The target is a DUF1330 domain-containing protein from Pseudomonadota.

Target sequence: MSKQKGYIYAELVVNDSAYFFNEYMPRVRPVLEQYDAKFLIGQDDPQVIEGGRDVKRVVFIEFDSPERAREFYYSKDYQDVIQYRFDSASAHLYLLDGIET

Starting binder sequence: MSEEERIERFFEAVREELRANGVSDGDARRIAEEFEDIIRRHAKHFIRIGDREYARNFAKHFAEFKAEKHLEELNQ

Modelled complex:
Amino acid sequence: MSKQKGYIYAELVVNDSAYFFNEYMPRVRPVLEQYDAKFLIGQDDPQVIEGGRDVKRVVFIEFDSPERAREFYYSKDYQDVIQYRFDSASAHLYLLDGIET
Amino acid sequence: MSEEERIERFFEAVREELRANGVSDGDARRIAEEFEDIIRRHAKHFIRIGDREYARNFAKHFAEFKAEKHLEELNQ
Repeated sequence: MSKQKGYIYAELVVNDSAYFFNEYMPRVRPVLEQYDAKFLIGQDDPQVIEGGRDVKRVVFIEFDSPERAREFYYSKDYQDVIQYRFDSASAHLYLLDGIET
Repeated sequence: MSEEERIERFFEAVREELRANGVSDGDARRIAEEFEDIIRRHAKHFIRIGDREYARNFAKHFAEFKAEKHLEELNQ
């Protein structure tokens, strides 16, 4: 039986690296674990092949379903820590539905 | 327009989106009050970076998600 996964994909410009990795990441990690999220990609300085958008970090996070990804994003637990990201990085962030398998 | 006035307009946009998704006026106010901290945090962020498209997208998608959850609870 196929299960459709859900995803968070984000392109980040990390303006304050110490704050992002010392304050934001340690706080969001347990919330991601609570939602059984898999952090598939966390890559600094991705190789840019096409396009001119400024991207310094890419994240790709997998959830058991599209609804689970939305539950994580809009949860009070995540939203209580989101300010640490707002204060240290800018983002283009997407909630995505995986292809059914 | 003051920051607080802009924030209140954002709350009204969220309430309008909730109503558009089938939530009663009273419940839309109750939901916006329940999630006040979340809505206000995003409003302050939108205002700081000046991104109107972000504001519209958040109001729409947040309201769609919370309306869906609210209506599911009513039908249980």

All structures and effects on binding described here are computational predictions, not measurements.

## Round 1: I38M, R41K and R48H

These mutations lie in the binder's second helix. Ile38 touches target Gln79, Arg41 hydrogen-bonds to the Gln79 backbone and rests against target Ile82, Gln83 and Phe86, and Arg48 forms a salt bridge with target Asp87. The variant is predicted to bind far more weakly than the starting design, which remains the current lead.

Met38 still touches Gln79. Lys41 keeps the hydrogen bond but loses Ile82 and Phe86, His48 finds no steady partner, and binder Phe65 loses its packing. Replacing the arginines may be costly, but no mutation is isolated.

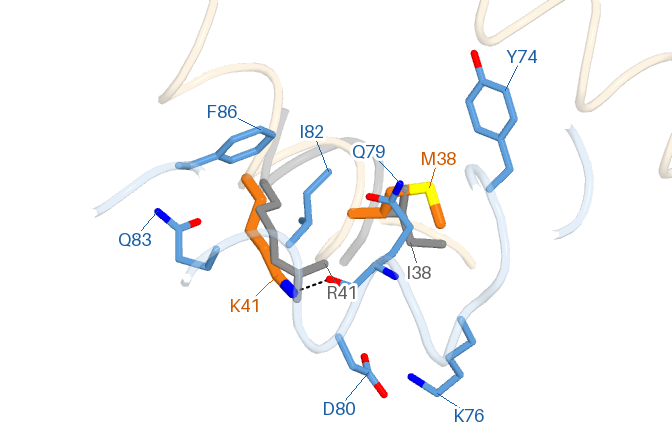
R41K and I38M near target Gln79, Ile82, Gln83 and Phe86, with old side chains gray, new ones orange and target residues blue. In every panel, a dashed line is a polar contact in that particular model; only those that persist from model to model count as bonds in the text.

## Round 2: H45Y, K66P and K69E

Binder His45 lies against target Phe86. In the third helix, Lys66 grazes target Tyr74, and Lys69 forms salt bridges with target Glu67 and Glu71. Much worse binding is predicted, and the mutations are discarded.

No reliable bound arrangement emerges. Proline may disrupt the helix and Glu69 may repel the target's glutamates, but neither effect can be separated from that of Tyr45.

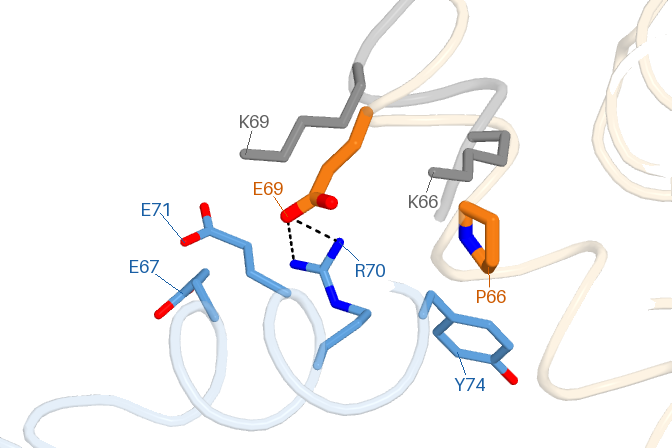
K69E and K66P near target Glu67, Arg70, Glu71 and Tyr74.

## Round 3: E64R

Glu64, in the binder's third helix, has no steady target contact. Compared with the current lead, E64R gives about the same predicted binding and is not kept. Arg64 also lacks a partner, which probably explains why reversing the charge matters little.

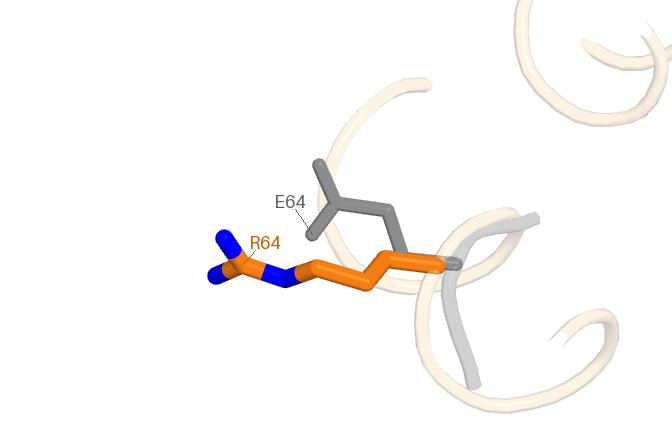
E64R, with no target residue close enough to draw.

## Round 4: V14H

Val14, in the binder's first helix, makes no lasting contact with the target. V14H is expected to weaken the complex and is dropped. His14 makes none either, so contacts do not explain the loss. A larger, polar side chain might disturb the binder's own fold.

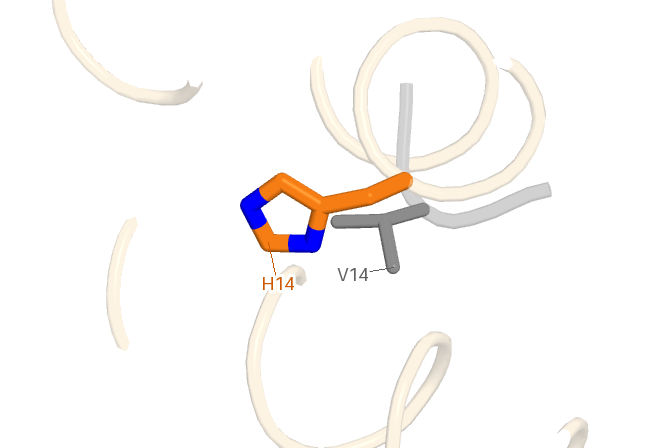
V14H, with no target residue nearby.

## Round 5: F35N, H61N and F65Y

Binder Phe35 touches target Lys76, His61 brushes target Tyr74, and Phe65 sits against target Arg70, Glu71 and Tyr74. Given these mutations, the binder is predicted to bind better, and the variant becomes the current lead.

Asn35 has no steady contact, Asn61 still brushes Tyr74, and Tyr65 retains Arg70 and Tyr74. Both Tyr65 and binder Lys69 lose Glu71. The contacts do not account for the gain, and no single mutation can be credited.

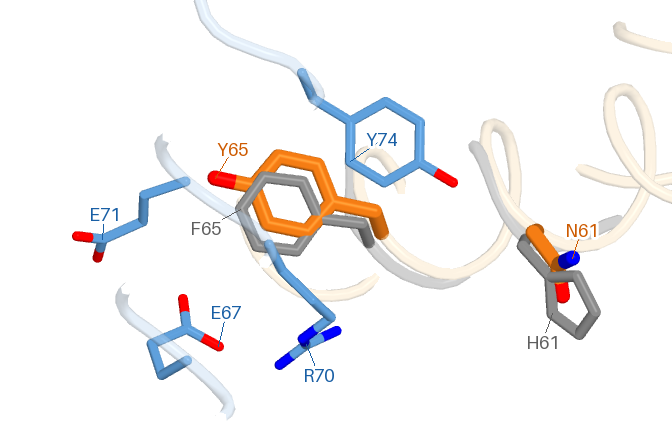
F65Y and H61N near target Arg70, Glu71 and Tyr74.

## Round 6: K60R

Lys60, in the binder's third helix, does not steadily engage the target. The K60R variant is predicted to bind about as strongly as the current lead, which stands. Arg60 preserves the charge and likewise makes no steady contact.

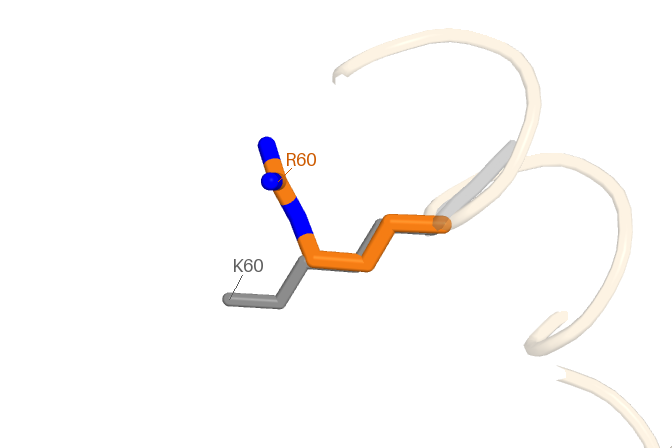
K60R, with no target residue in range.

## Round 7: R41A, N61R and E68D

Binder Arg41 bonds to the backbone of target Gln79 and lies along Ile82, Gln83 and Phe86. Binder Asn61 grazes target Tyr74, while Glu68 pairs with target Arg70 close to the like-charged Glu67. The prediction is worse binding, and the mutations are set aside.

Ala41 only skims Gln83 and Phe86, Arg61 still grazes Tyr74, and Asp68 loses contact, although binder Lys69 regains Glu71. Removing arginine's reach and hydrogen bond is a plausible cause, though not an isolated one.

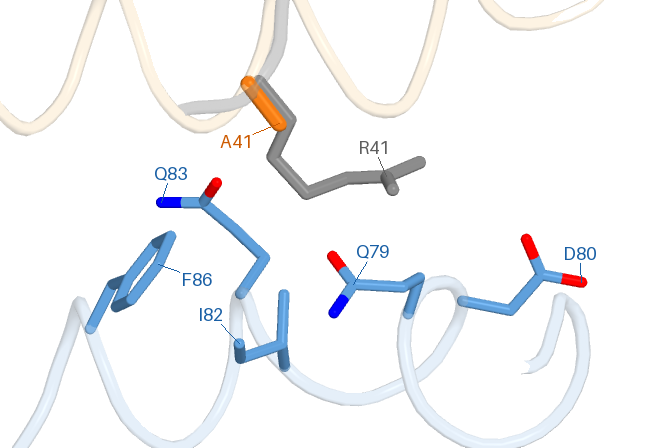
R41A near target Gln79, Ile82, Gln83 and Phe86.

## Round 8: H45I

His45, in the binder's second helix, rests against target Phe86. Relative to the current lead, H45I produces far looser predicted binding and is rejected.

Ile45 still touches Phe86, but binder Arg41 loses target Gln83. This small change hardly explains so large a loss. A nonpolar side chain branched near the backbone may fit poorly here.

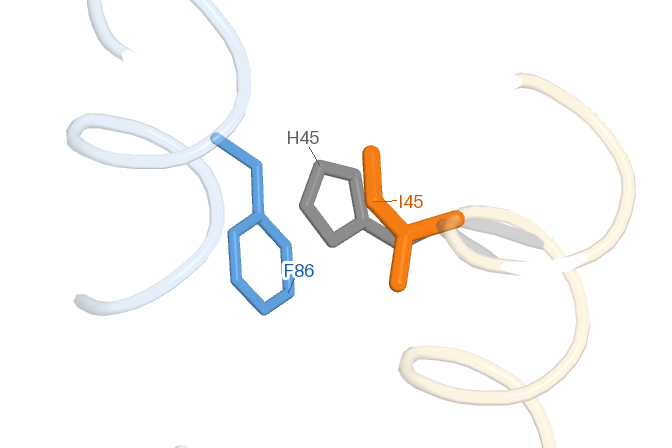
H45I beside target Phe86.

## Round 9: I38M

Binder Ile38 touches target Gln79. On its own, I38M is expected to strengthen the complex, and the variant becomes the current lead.

Met38 keeps Gln79 and also reaches target Tyr74, while binder Arg41 gives up Ile82 and Phe86. Methionine's longer, flexible chain probably spans a gap that isoleucine cannot. Its presence in round 1 shows how a helpful mutation can be masked by its companions.

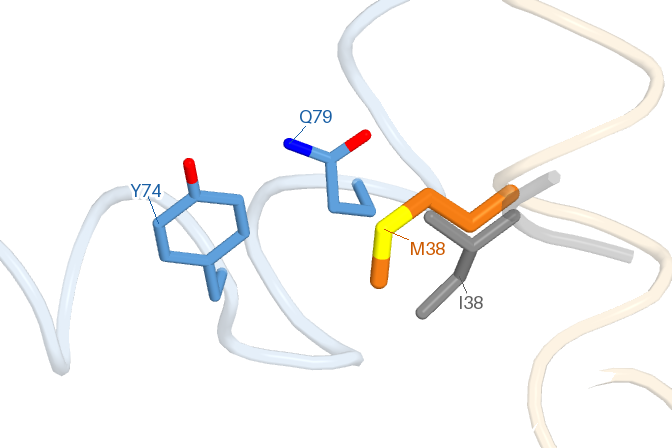
I38M near target Tyr74 and Gln79.

## Round 10: F62M

Phe62, in the binder's third helix, leans on target Tyr74. With F62M, the binder is expected to bind much as before, and Phe62 stays. Met62 maintains that contact, although binder Met38 loses its own with Tyr74. Hydrophobic bulk appears sufficient here, even without a ring.

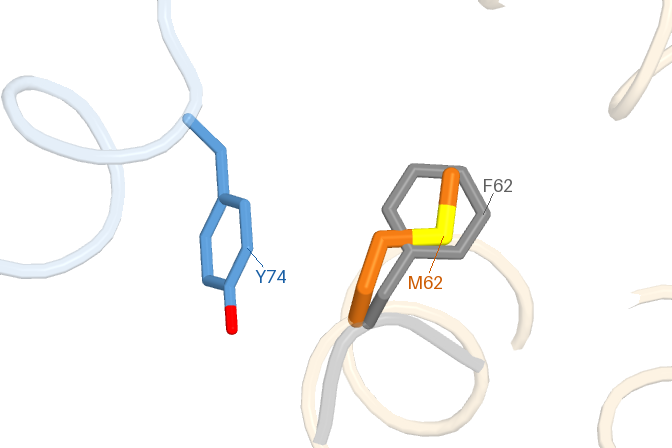
F62M beside target Tyr74.

## Round 11: Y65F

Binder Tyr65 lies against target Arg70 and Tyr74. In the Y65F variant, predicted binding is about as strong as in the current lead, so tyrosine is retained.

Phe65 keeps these contacts and adds target Glu71, which binder Lys69 also regains. The hydroxyl seems dispensable, suggesting that the gain in round 5 owes more to F35N, H61N or their combination.

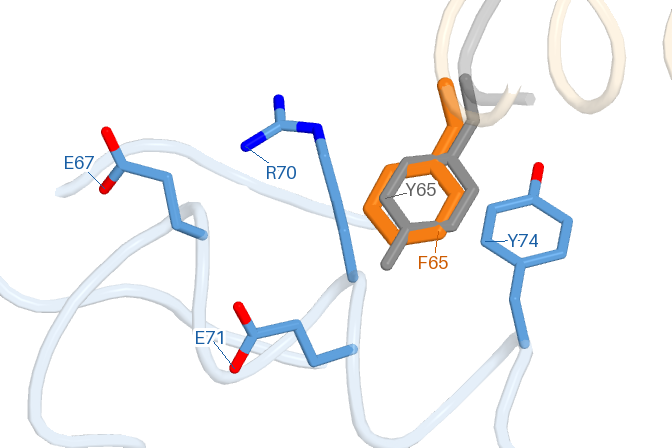
Y65F near target Arg70, Glu71 and Tyr74.

## Round 12: M38I, H45N and Y65F

Binder Met38 touches target Tyr74 and Gln79, His45 touches target Phe86, and Tyr65 touches target Arg70 and Tyr74. Worse binding is the predicted result, and the current lead is unchanged.

Ile38 loses Tyr74, Asn45 keeps Phe86, and Phe65 adds Glu71. Binder Arg41 trades a salt bridge with target Asp80 for contact with Ile82 and Phe86. Since Y65F alone is neutral and M38I undoes round 9, losing methionine is the likeliest cause.

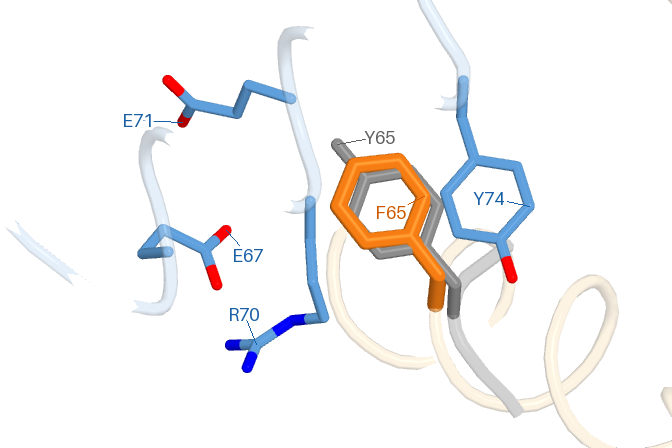
Y65F near target Glu67, Arg70, Glu71 and Tyr74.

## Round 13: A55G

Ala55, in the binder's third helix, has no stable target contact. A55G yields roughly equivalent predicted binding and is not adopted. Gly55 has none either. Binder Arg48 loses a hydrogen bond to the backbone of target Phe86, and Lys69 approaches the like-charged target Arg70, apparently at little cost.

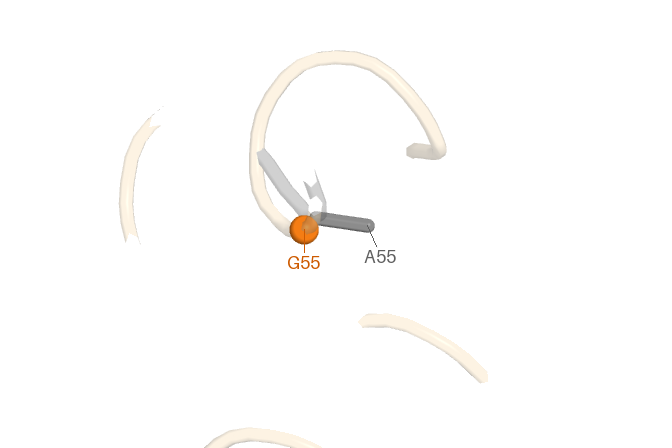
A55G, with no target residue close by.

## Round 14: E68D

Binder Glu68 forms a salt bridge with target Arg70 but also sits near target Glu67. E68D is expected to leave the complex about as stable, and Glu68 stays.

The shorter Asp68 loses both attraction and repulsion, which may cancel, while binder Lys69 regains target Glu71. E68D is therefore unlikely to explain the loss in round 7.

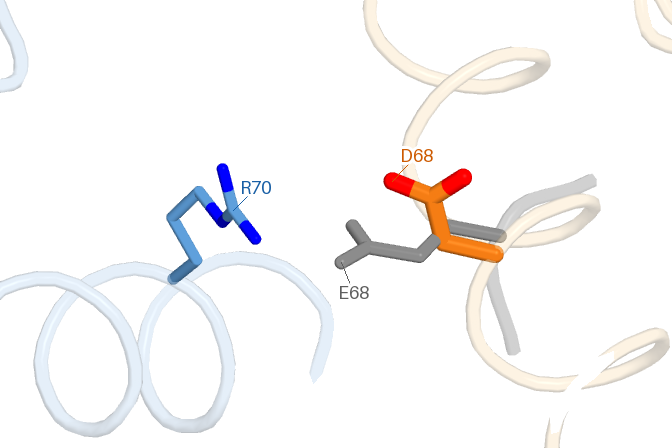
E68D near target Arg70.

## Round 15: H45N

Binder His45 contacts target Phe86. Given H45N alone, the binder is predicted to bind about as well as before, and histidine is kept.

Asn45 preserves the contact. Like histidine, and unlike isoleucine, it ends in a flat, polar group, which may be what suits this site. The result further implicates M38I in round 12.

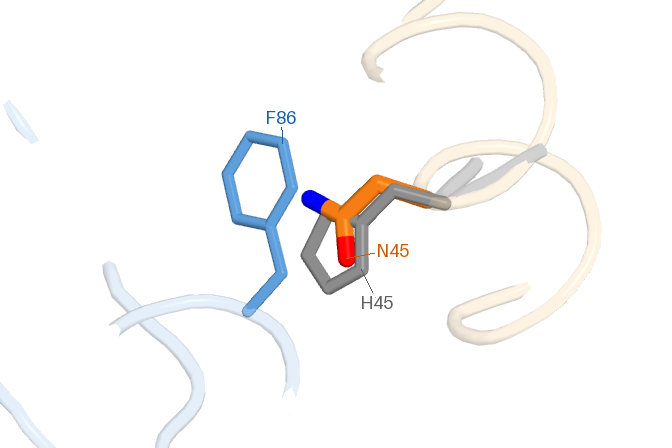
H45N beside target Phe86.

## Round 16: E16Q

Glu16, in the binder's first helix, has no steady target partner. The E16Q variant is predicted to match the current lead and is not carried forward. Gln16 also stays clear of the target, so this charge probably contributes little.

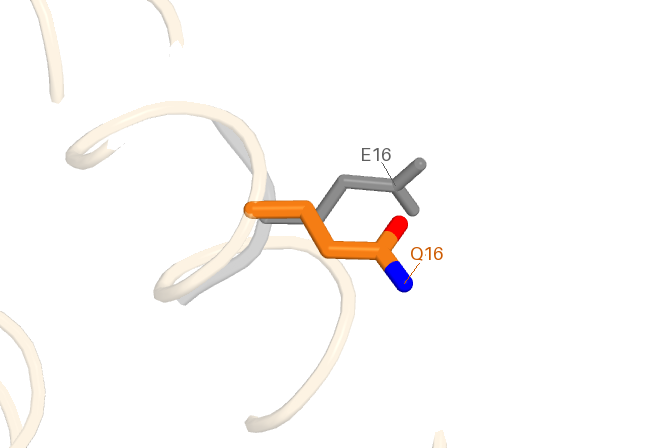
E16Q, with no target residue near enough to show.

## Round 17: R41K, R48Q and Y65K

Binder Arg41 bonds to the backbone of target Gln79 and pairs with target Asp80. Binder Arg48 bonds to the backbone of target Phe86, and Tyr65 lies against target Arg70 and Tyr74. Far worse binding is predicted, and the mutations are discarded.

Lys41 keeps the hydrogen bond but loses Asp80, and Gln48 disengages. Lys65 still touches Arg70 and Tyr74 and takes over target Glu67 from binder Lys69, but brings positive charge close to Arg70. Any of these changes could contribute.

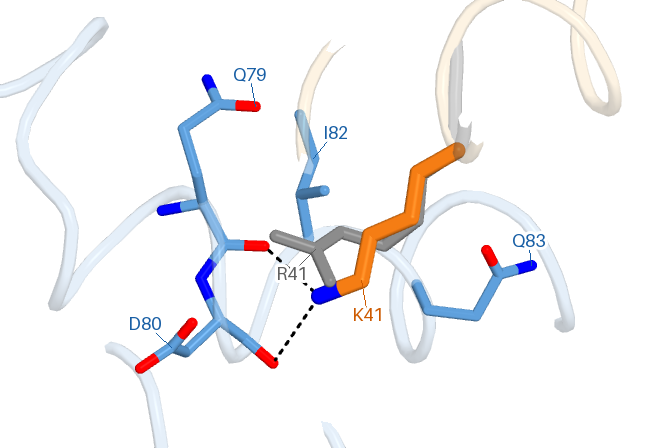
R41K near target Gln79, Asp80, Ile82 and Gln83.

## Round 18: Y65E

The ring of binder Tyr65 rests on target Arg70 and Tyr74. Compared with the current lead, Y65E produces much looser predicted binding and is rejected.

Glu65 touches both residues and forms a salt bridge with Arg70, while binder Arg48 and Lys69 gain bridges to target Asp87 and Glu71, respectively. These ion pairs apparently cannot replace a broad aromatic surface, consistent with tyrosine and phenylalanine faring alike.

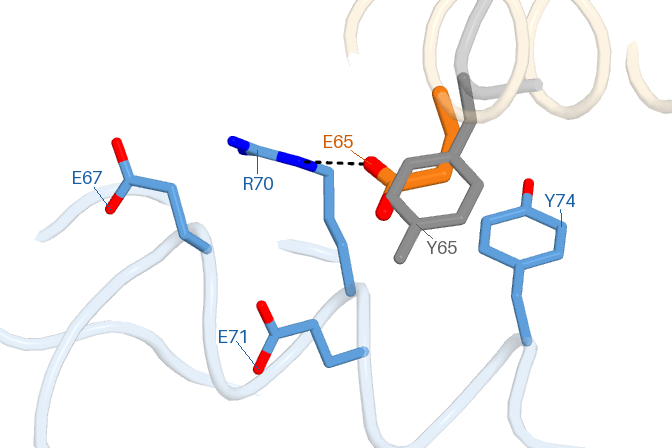
Y65E near target Glu67, Arg70, Glu71 and Tyr74.

## The final design

The best design is the round 9 variant, carrying F35N, I38M, H61N and F65Y. It is predicted to bind far better than the starting design, with a confidently modelled interface.

Final binder sequence: MSEEERIERFFEAVREELRANGVSDGDARRIAEENEDMIRRHAKHFIRIGDREYARNFAKNFAEYKAEKHLEELNQ

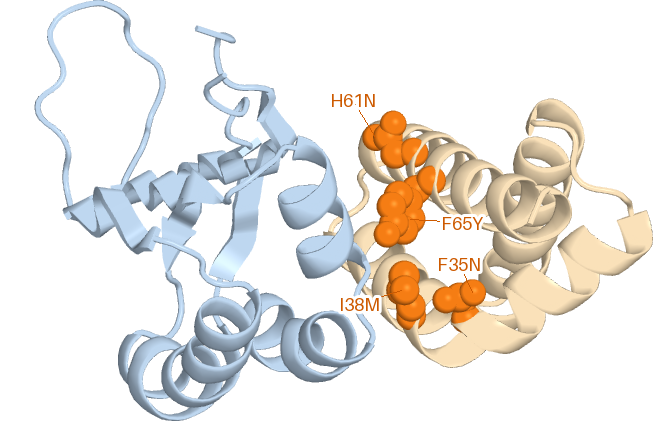
The final complex, with the target pale blue, the binder pale orange and side chains that differ from the start shown as orange spheres.

## What the target wants from a binder

Around target Arg70, Tyr74 and Gln79, the predictions favor methionine over isoleucine at binder position 38, a bulky hydrophobic residue at 62 and an aromatic ring at 65. Beside target Phe86, histidine or asparagine suits position 45, while binder His42, never varied, touches Phe86 and hydrogen-bonds to Gln79.

The predictions also favor keeping binder Arg41 for target Gln79 and Asp80, Arg48 for the Phe86 backbone, and Lys69 for Glu67, although these were only changed alongside other residues. Asn35 and Asn61 belong to a favorable combination, and position 68 accepts either acidic residue.

They disfavor isoleucine at 45, histidine at 14 and glutamate at 65, even though the last adds salt bridges. Lysine at 65 and proline at 66 are also suspect, on the weaker evidence of combined mutations.